Designing a minibinder against the methyltransferase TrmJ

How does a small protein cover a surface of aromatic rings, leucines and methionines while accommodating the charged groups beside them? That is the problem at this mostly helical site on TrmJ, a tRNA (cytidine/uridine-2'-O-)-methyltransferase from Alphaproteobacteria.

Here is the target: MEQKLEAKNKHPCFILVRPQMGENIGAAARAMWNFGIERMRVVSPRDGWPNQKAVAMASGAGRLLDEALIFPTFEEAIADQNFVFATTARPRDLIKPIYSPKEANRLAVSKISKGQNVGFVFGPERSGLENSDIVKANAIISVPVNEHFPSLNLAQCVLVLAYEWMLNLNNSDIDSPTSDQSNVVSNMQVEKLCNYFEENLEEVGFFYPEDKAESMKTNFRNMWSRMPLTNSDVQIFYGMLRQLLRANKKS

And here is our 63-residue starting binder: SKEKREFASKILTQFFMPVKLKVLNEPKGKKRYREVVEDILEFAKHLGNKELQEQAKELLAKI

A model of the two together, with the target as the first chain:
């Protein structure tokens, strides 16, 4: 049990969101296995699961599909992750740290060596990730491409990230994880804290006018997801807001 | 209303203080939290809270 969890924590988790073509899923599994990445998660695959075309295309990587975790929502797929990268080729209004594939994998190696769970997220072939997905990620990976032909196939994008993982693994000393895991918050904990602030701000009419309220909430959530919070930080934010709310009731 | 805006300002000010400490005291805090302080400045402008705007601007000037 401990060895299984340790092996799964030695590399990033690759998360395919609403993938459309089974052939692309299978090719992605091959790309992952070629570079030693064994953990695949799939969110709401268009053609359901299991996918016979994915199995056929995976060839020698079929075990990755057999062991893949299937989720109905993106939130559930990243709930246990400490840091999540979203891949996107399109400009966004959201302000997040942007990394190259090389930089993202260097950061992932560092975080994984400290016992953190790291996810790389890939969107549907035709539409890519939605802003509602990206706002939940901690950072963005921008794959450098020819600006005159910027589209990458899902499996090609996976291959680029998996290759860079292997390169960065070889360029760093990966030690056993330290015992510092207790300080790192999960995405679930950050989301709960964000909701607590958002609800109280909404009650006092902070998110106005109505036609701008949703974009303001999106910006607010994006702000929270960028912060590298510890458990101590979360308690400080909760405590400060809770005391302010008590003081307001007495006034 | 004025009372609601004042309470929203108190909430935002309580949020700003831990962020300010991270900018000033943590390694890489200036780089990691600059955009968060910029977001707080915009939220303070949205509320018309000039004191918080000035505090956020002062902090950004140190970055």
């Amino acid at each position: 049990m401990e060895q299984k969890l340790e092996a799964k924590n030695k590399h990033p988790c690759f998360i395919l969101v609403r993938p459309q073509m089974g052939e692309n899923i299978g090719a992605a599994a091959r790309a992952m296995w070629n570079f030693g990445i064994e953990r695949m998660r799939v969110v709401s695959p268009r053609d359901g699961w299991p996918n016979q075309k994915a199995v056929a295309m995976a060839s020698g990587a079929g075990r990755l599909l057999d062991e893949a975790l299937i989720f109905p929502t993106f939130e559930e797929a990243i709930a246990d992750q400490n840091f999540v990268f979203a891949t996107t080729a399109r400009p966004r209004d959201l302000i997040k740290p942007i990394y190259s594939p090389k930089e993202a994998n260097r950061l992932a190696v560092s975080k994984i060596s400290k016992g953190q769970n790291v996810g790389f997220v890939f969107g549907p072939e035709r539409s890519g990730l939605e802003n509602s997905d990206i706002v939940k990620a901690n950072a963005i990976i921008s794959v450098p491409v020819n600006e005159h032909f910027p589209s990458l196939n899902l499996a090609q994008c996976v291959l680029v990230l998996a290759y860079e993982w292997m390169l960065n693994l070889n360029n760093s000393d990966i030690d056993s994880p330290t015992s510092d895991q207790s300080n790192v918050v999960s995405n679930m904990q950050v989301e709960k804290l964000c909701n607590y602030f958002e609800e109280n701000l909404e009650e006092v009419g902070f998110f106005y006018p109505e036609d701008k309220a949703e974009s303001m909430k999106t910006n607010f959530r994006n702000m929270w997801s960028r912060m590298p919070l510890t458990n101590s930080d979360v308690q400080i934010f909760y405590g400060m807001l809770r005391q302010l709310l008590r003081a307001n009731k007495k006034s | 209303s004025k009372e609601k805006r004042e309470f929203a300002s108190k909430i935002l000010t309580q949020f700003f203080m831990p962020v300010k400490l991270k900018v000033l005291n943590e390694p890489k805090g200036k780089k990691r939290y600059r955009e968060v302080v910029e977001d707080i400045l915009e939220f303070a402008k949205h509320l018309g809270n000039k004191e918080l705007q000035e505090q956020a601007k002062e902090l950004l000037a140190k970055i």

Each outcome is computed from the interface of a predicted structure, with nothing measured.

The binder's first helix presents F7, I11, F15 and P18, and its second presents Y33, V36, F43 and H46. Its K22 and D39 form salt bridges with target D233 and R226, respectively. All replacements are in the binder, and we compare each variant with the baseline, the best design so far.

We begin with R32Q in the second helix, which comes out ahead in the prediction. Arginine only grazes target P228, whereas glutamine rests against it. The shorter, neutral side chain may fit better beside this loop, and Q32 joins the baseline.

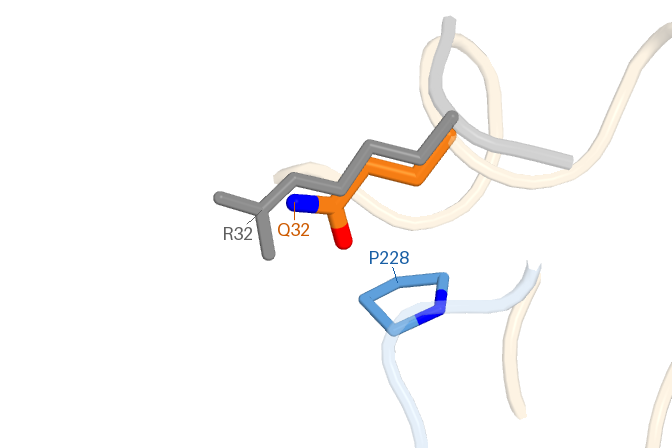
R32Q beside target P228, with the old side chain gray, the new one orange and the target blue. Each close-up shows one of several predicted models, with close polar atoms joined by dashes; a bond that most other predictions lack is treated as absent in the text.

Y33Q and E35R together fall far behind in the prediction, with no reliable pose. The tyrosine lies against target M227 and P228, and the glutamate contacts target I95 and R226. Losing the ring could hurt, as could placing a positive charge near R226.

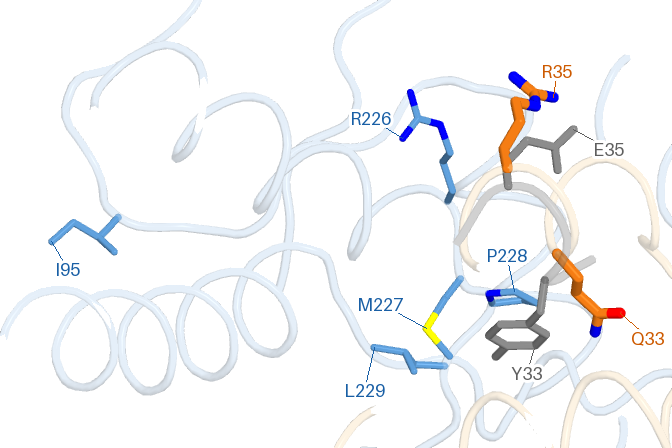
Y33Q and E35R with target I95, R226, M227 and P228.

Pairing P18I with Y33F puts the design ahead in the prediction. Isoleucine keeps proline's contacts with target I236, F237 and M240, and phenylalanine keeps tyrosine's with M227 and P228. Removing a proline may steady the first helix, though we cannot separate the two effects. Both replacements carry forward.

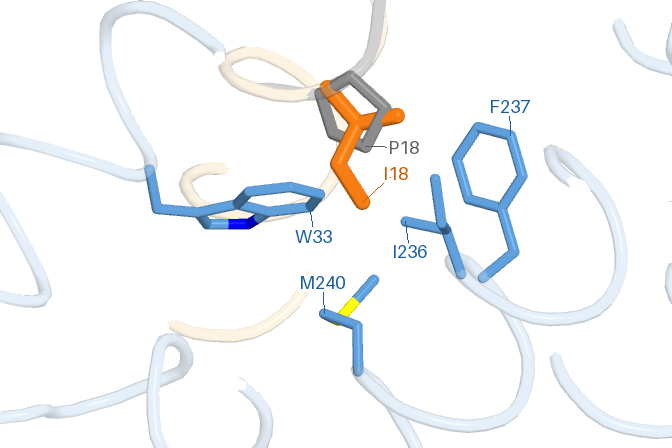
P18I with target I236, F237 and M240.

With R5F and F15Y, the variant comes out far behind and has no dependable predicted placement. In the baseline, R5 hydrogen-bonds to target Y208, and F15 sits among target F197, M223, W224, M227 and F237. The first replacement removes a hydrogen-bonding side chain, and the second may bury a hydroxyl in an oily pocket.

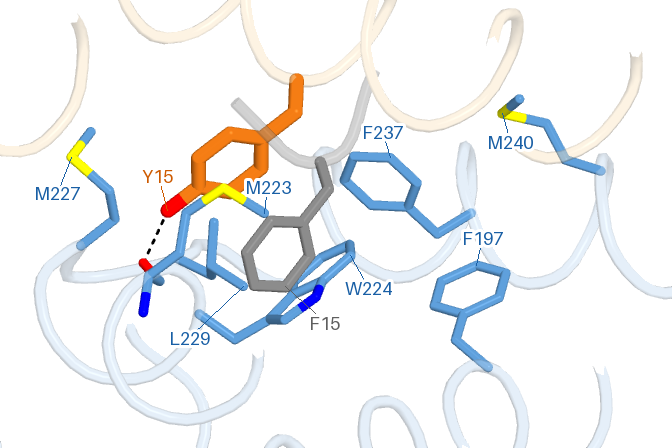
F15Y among target F197, M223, W224, M227 and F237.

F7E and I11M, both in the first helix, land far behind in the prediction. Glutamate loses the ring's contacts with target L244 and L245, while methionine gives up target L241 and reaches N200. Poorer coverage of these leucines is a plausible cause.

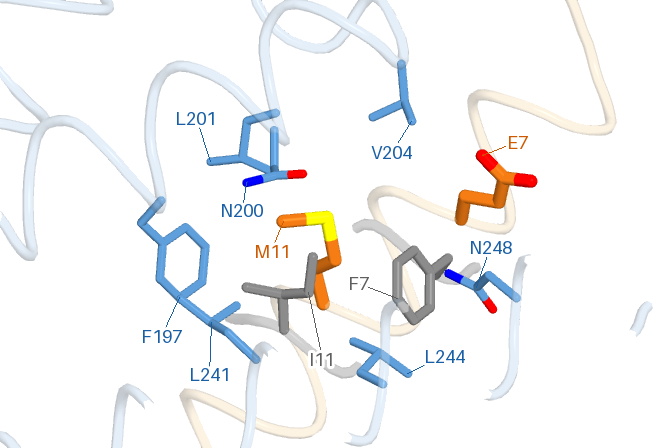
F7E and I11M near target N200, V204, L241 and L244.

Combine A8G with F15R, and the prediction puts the variant far behind, without a settled pose. Glycine removes the methyl group that touches target F206 and may loosen the helix. Arginine would bring a charge into the nonpolar pocket that binder F15 fills.

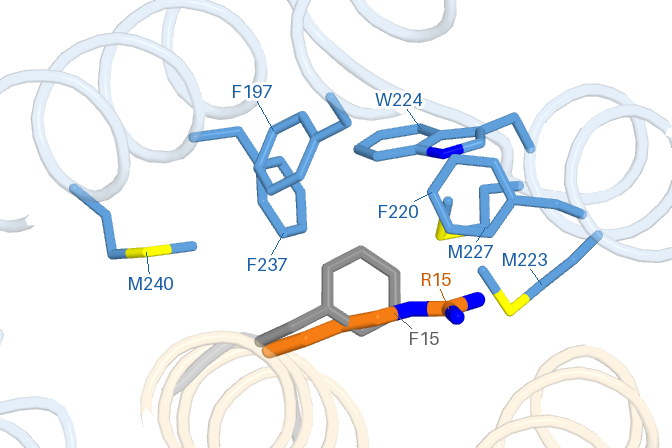
F15R with target F197, W224 and F237.

Next come F15H and L21V, which also end up far behind, their predicted placement uncertain. Binder L21 has no consistent target contact, so suspicion falls on the smaller, more polar ring at 15. Still, F15 never changes alone, so its role remains an inference.

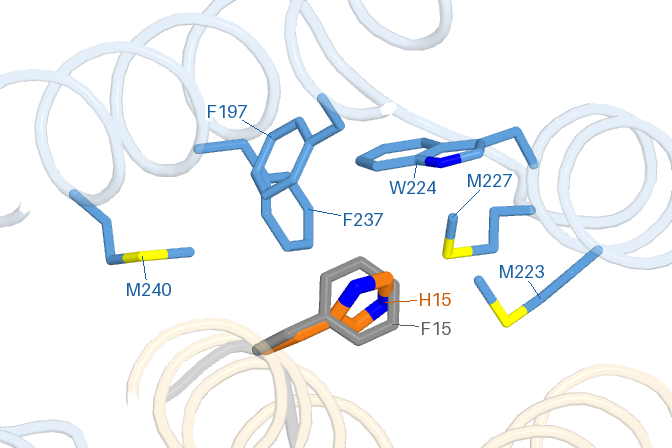
F15H with target M223, W224, M227 and F237.

K22V with H46E comes out far behind in the prediction and yields no trustworthy pose. Valine cannot keep the salt bridge to target D233. Glutamate replaces a histidine that hydrogen-bonds to the backbone of target F206 and Y208 and touches M216. Either loss could matter.

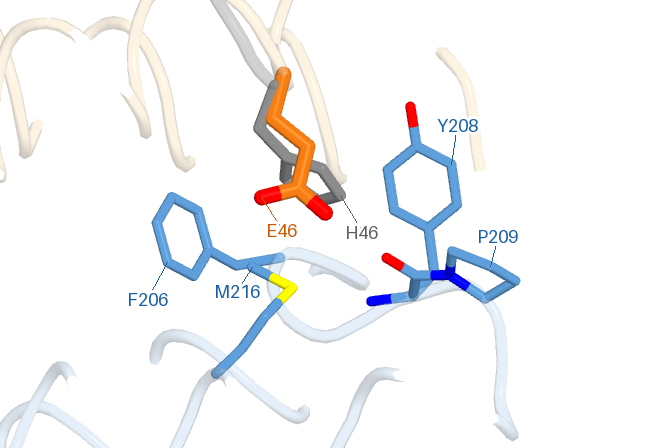
H46E beside target F206, Y208 and M216.

On its own, K10I comes out about level in the prediction. Isoleucine sits against target L244, which lysine only brushes, and the pose shifts. The closer contact brings no clear gain, so the baseline keeps K10.

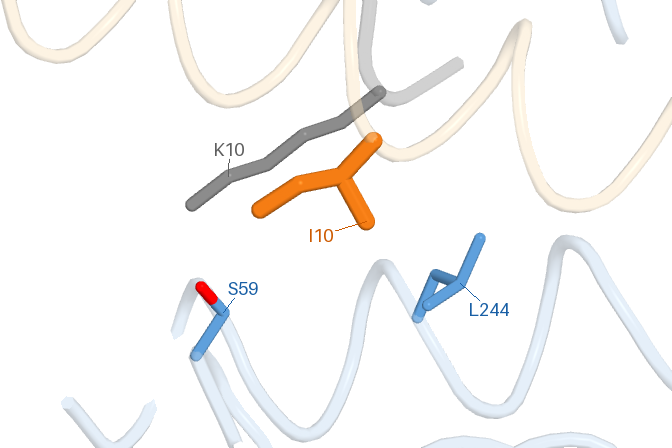
K10I with target S59 and L244.

For F33T together with F43I, the predicted result is far behind, with no convincing arrangement of the complex. Binder F33 covers target M227 and P228, and F43 meets target F206, N219, F220 and M223. Smaller, beta-branched side chains probably cover less of this surface and may suit the helix less well.

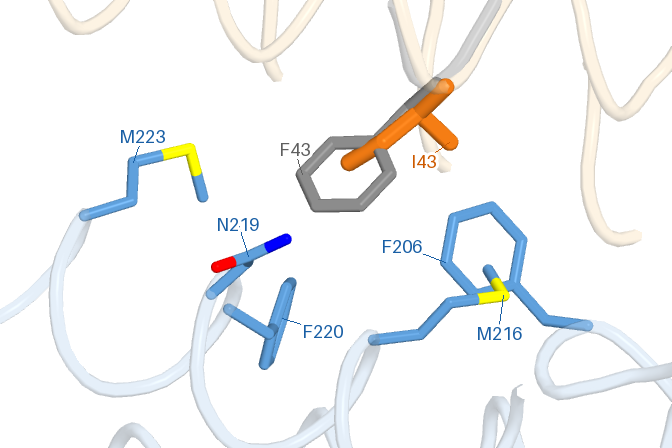
F43I among target F206, N219, F220 and M223.

K4F and L21G leave the design far behind in the prediction, its pose unresolved. Binder K4 touches target V204, where a ring might crowd the interface. Although L21 has no steady target partner, glycine there could weaken the helix. The contacts do not settle the cause.

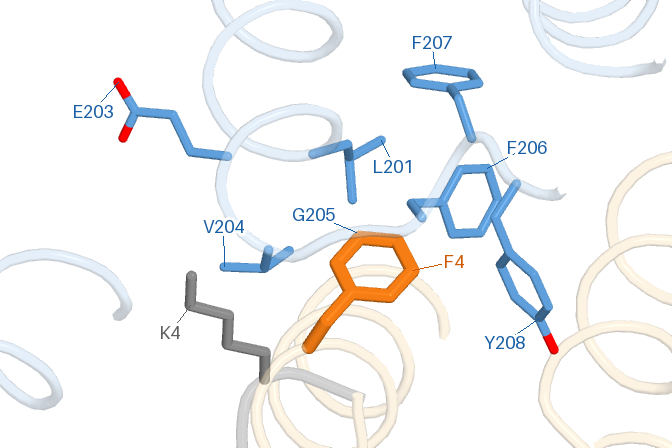
K4F near target E203, V204 and F206.

Now take F7R alone, which comes out far behind in the prediction. Arginine retains target V204 but loses L244, L245 and N248. Here the loss belongs to one replacement, and it suggests that this leucine patch prefers a broad hydrophobic ring to a flexible, charged chain.

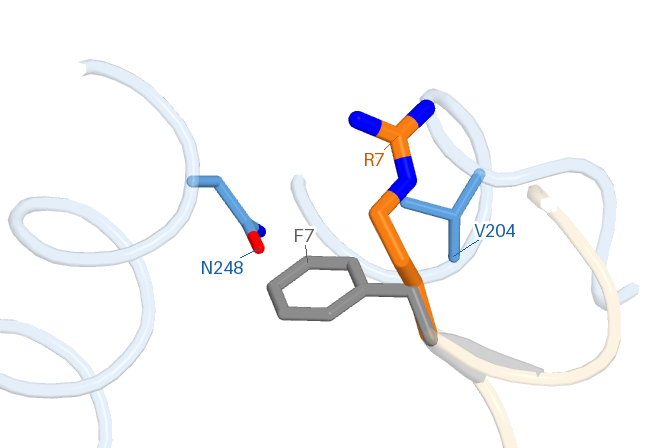
F7R with target V204 and N248.

The variant carrying V19E and L21Y trails far behind, and the prediction cannot place it reliably. Binder V19 just brushes target M227 and F237, so glutamate may put a charge too close to them. The bulkier tyrosine at 21 could also contribute.

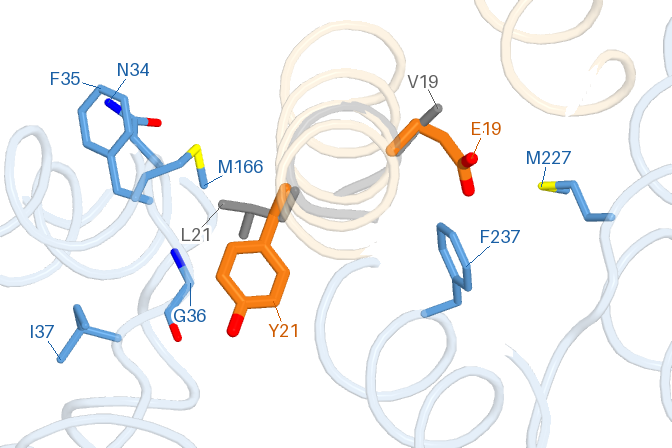
V19E and L21Y with target F35, M166, M227 and F237.

Q14S plus H46Y comes out behind in the prediction. Serine keeps target M240 but no longer reaches L244. Tyrosine gains target P209 and still hydrogen-bonds to the Y208 backbone, but loses the bond to F206. The added contact apparently fails to repay these losses.

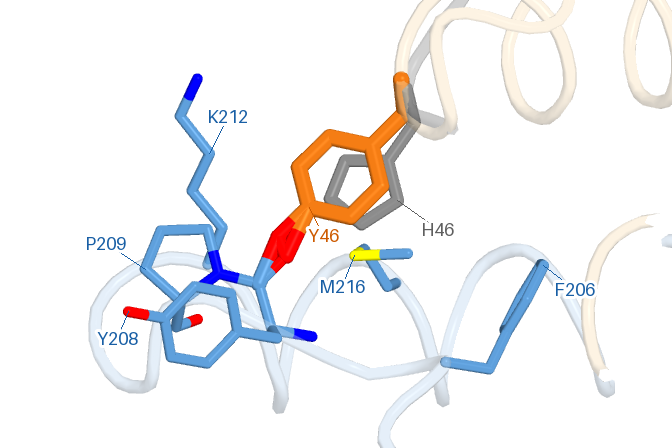
H46Y beside target F206, Y208, P209 and M216.

With N25R and D39G, the design drops far behind in the prediction. Neither residue at 25 holds a steady target contact. Glycine at 39 loses the salt bridge to target R226 and most of the contact with M223, and binder F15 loses touch with target F197. That makes D39G the likelier cause, though it is not isolated.

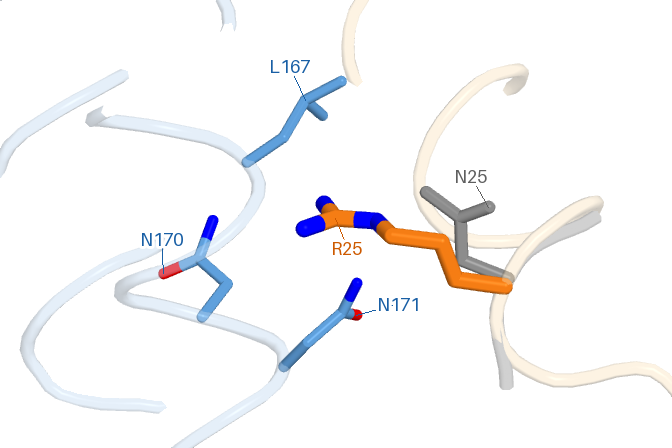
N25R with target L167, N170 and N171.

G29A and V36E finish roughly even with the baseline in the prediction. Loop position 29 has no steady target contact before or after. Glutamate at 36 keeps valine's contacts with target M223 and M227 and forms a salt bridge to R226, while binder E35 loses the one it makes in the baseline. One bridge may simply substitute for another, and neither replacement is kept.

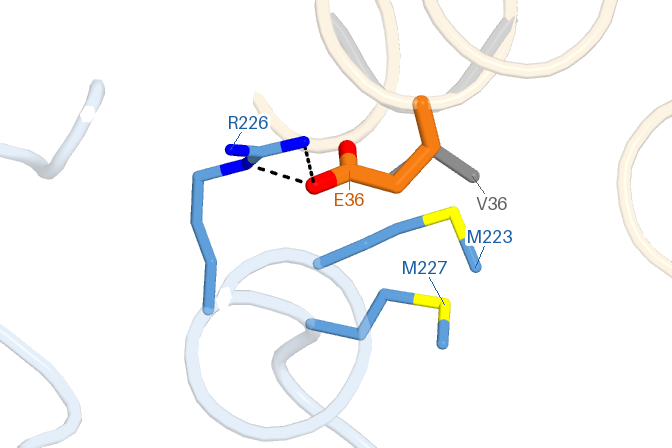
V36E with target M223, R226 and M227.

G29N and E35Y move the design ahead in the prediction. Asparagine gives the binder's loop a contact with target P228. Tyrosine trades glutamate's salt bridge for packing against target I95 and R226, with a backbone hydrogen bond to R226. Wider coverage of this edge may explain the gain, with either replacement contributing, and both are kept.

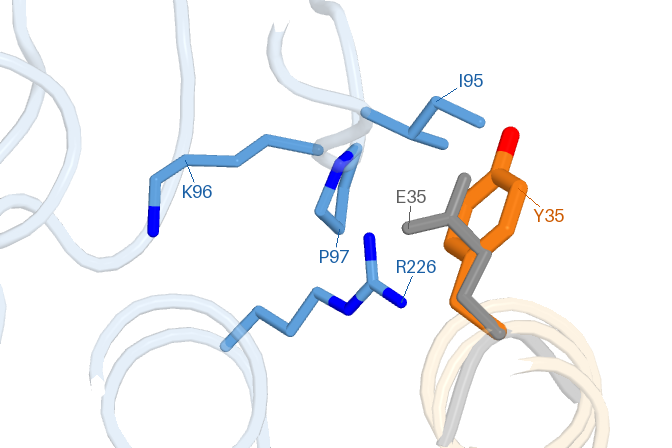
E35Y with target I95, K96, P97 and R226.

That variant is our best overall, carrying P18I, G29N, R32Q, Y33F and E35Y. It comes out far ahead of the start in the prediction, with a confidently modelled interface.

Its sequence is: SKEKREFASKILTQFFMIVKLKVLNEPKNKKQFRYVVEDILEFAKHLGNKELQEQAKELLAKI

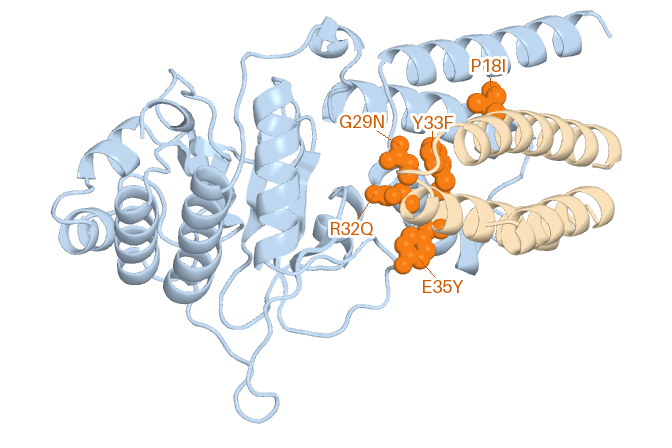
The final complex, with the target pale blue, the binder pale orange and side chains that differ from the start as orange spheres.

So what does this target want? Along the binder's first helix, the predictions favor a hydrophobic face: F7 and I11 against the target's leucines, F15 in the aromatic and methionine pocket, and I18 beside target F237. Along the second, they favor rings at 33, 35 and 43, with neutral N29 and Q32 near target P228. Around these, the best design retains polar partners: K22 for target D233, D39 for target R226, and H46 for the backbone of the target's F206 loop.

The predictions argue against charge at binder position 7. Less directly, since those replacements come in pairs, they also discourage polar groups at 15, smaller side chains at 33 and 43, and glycine or proline within the helices.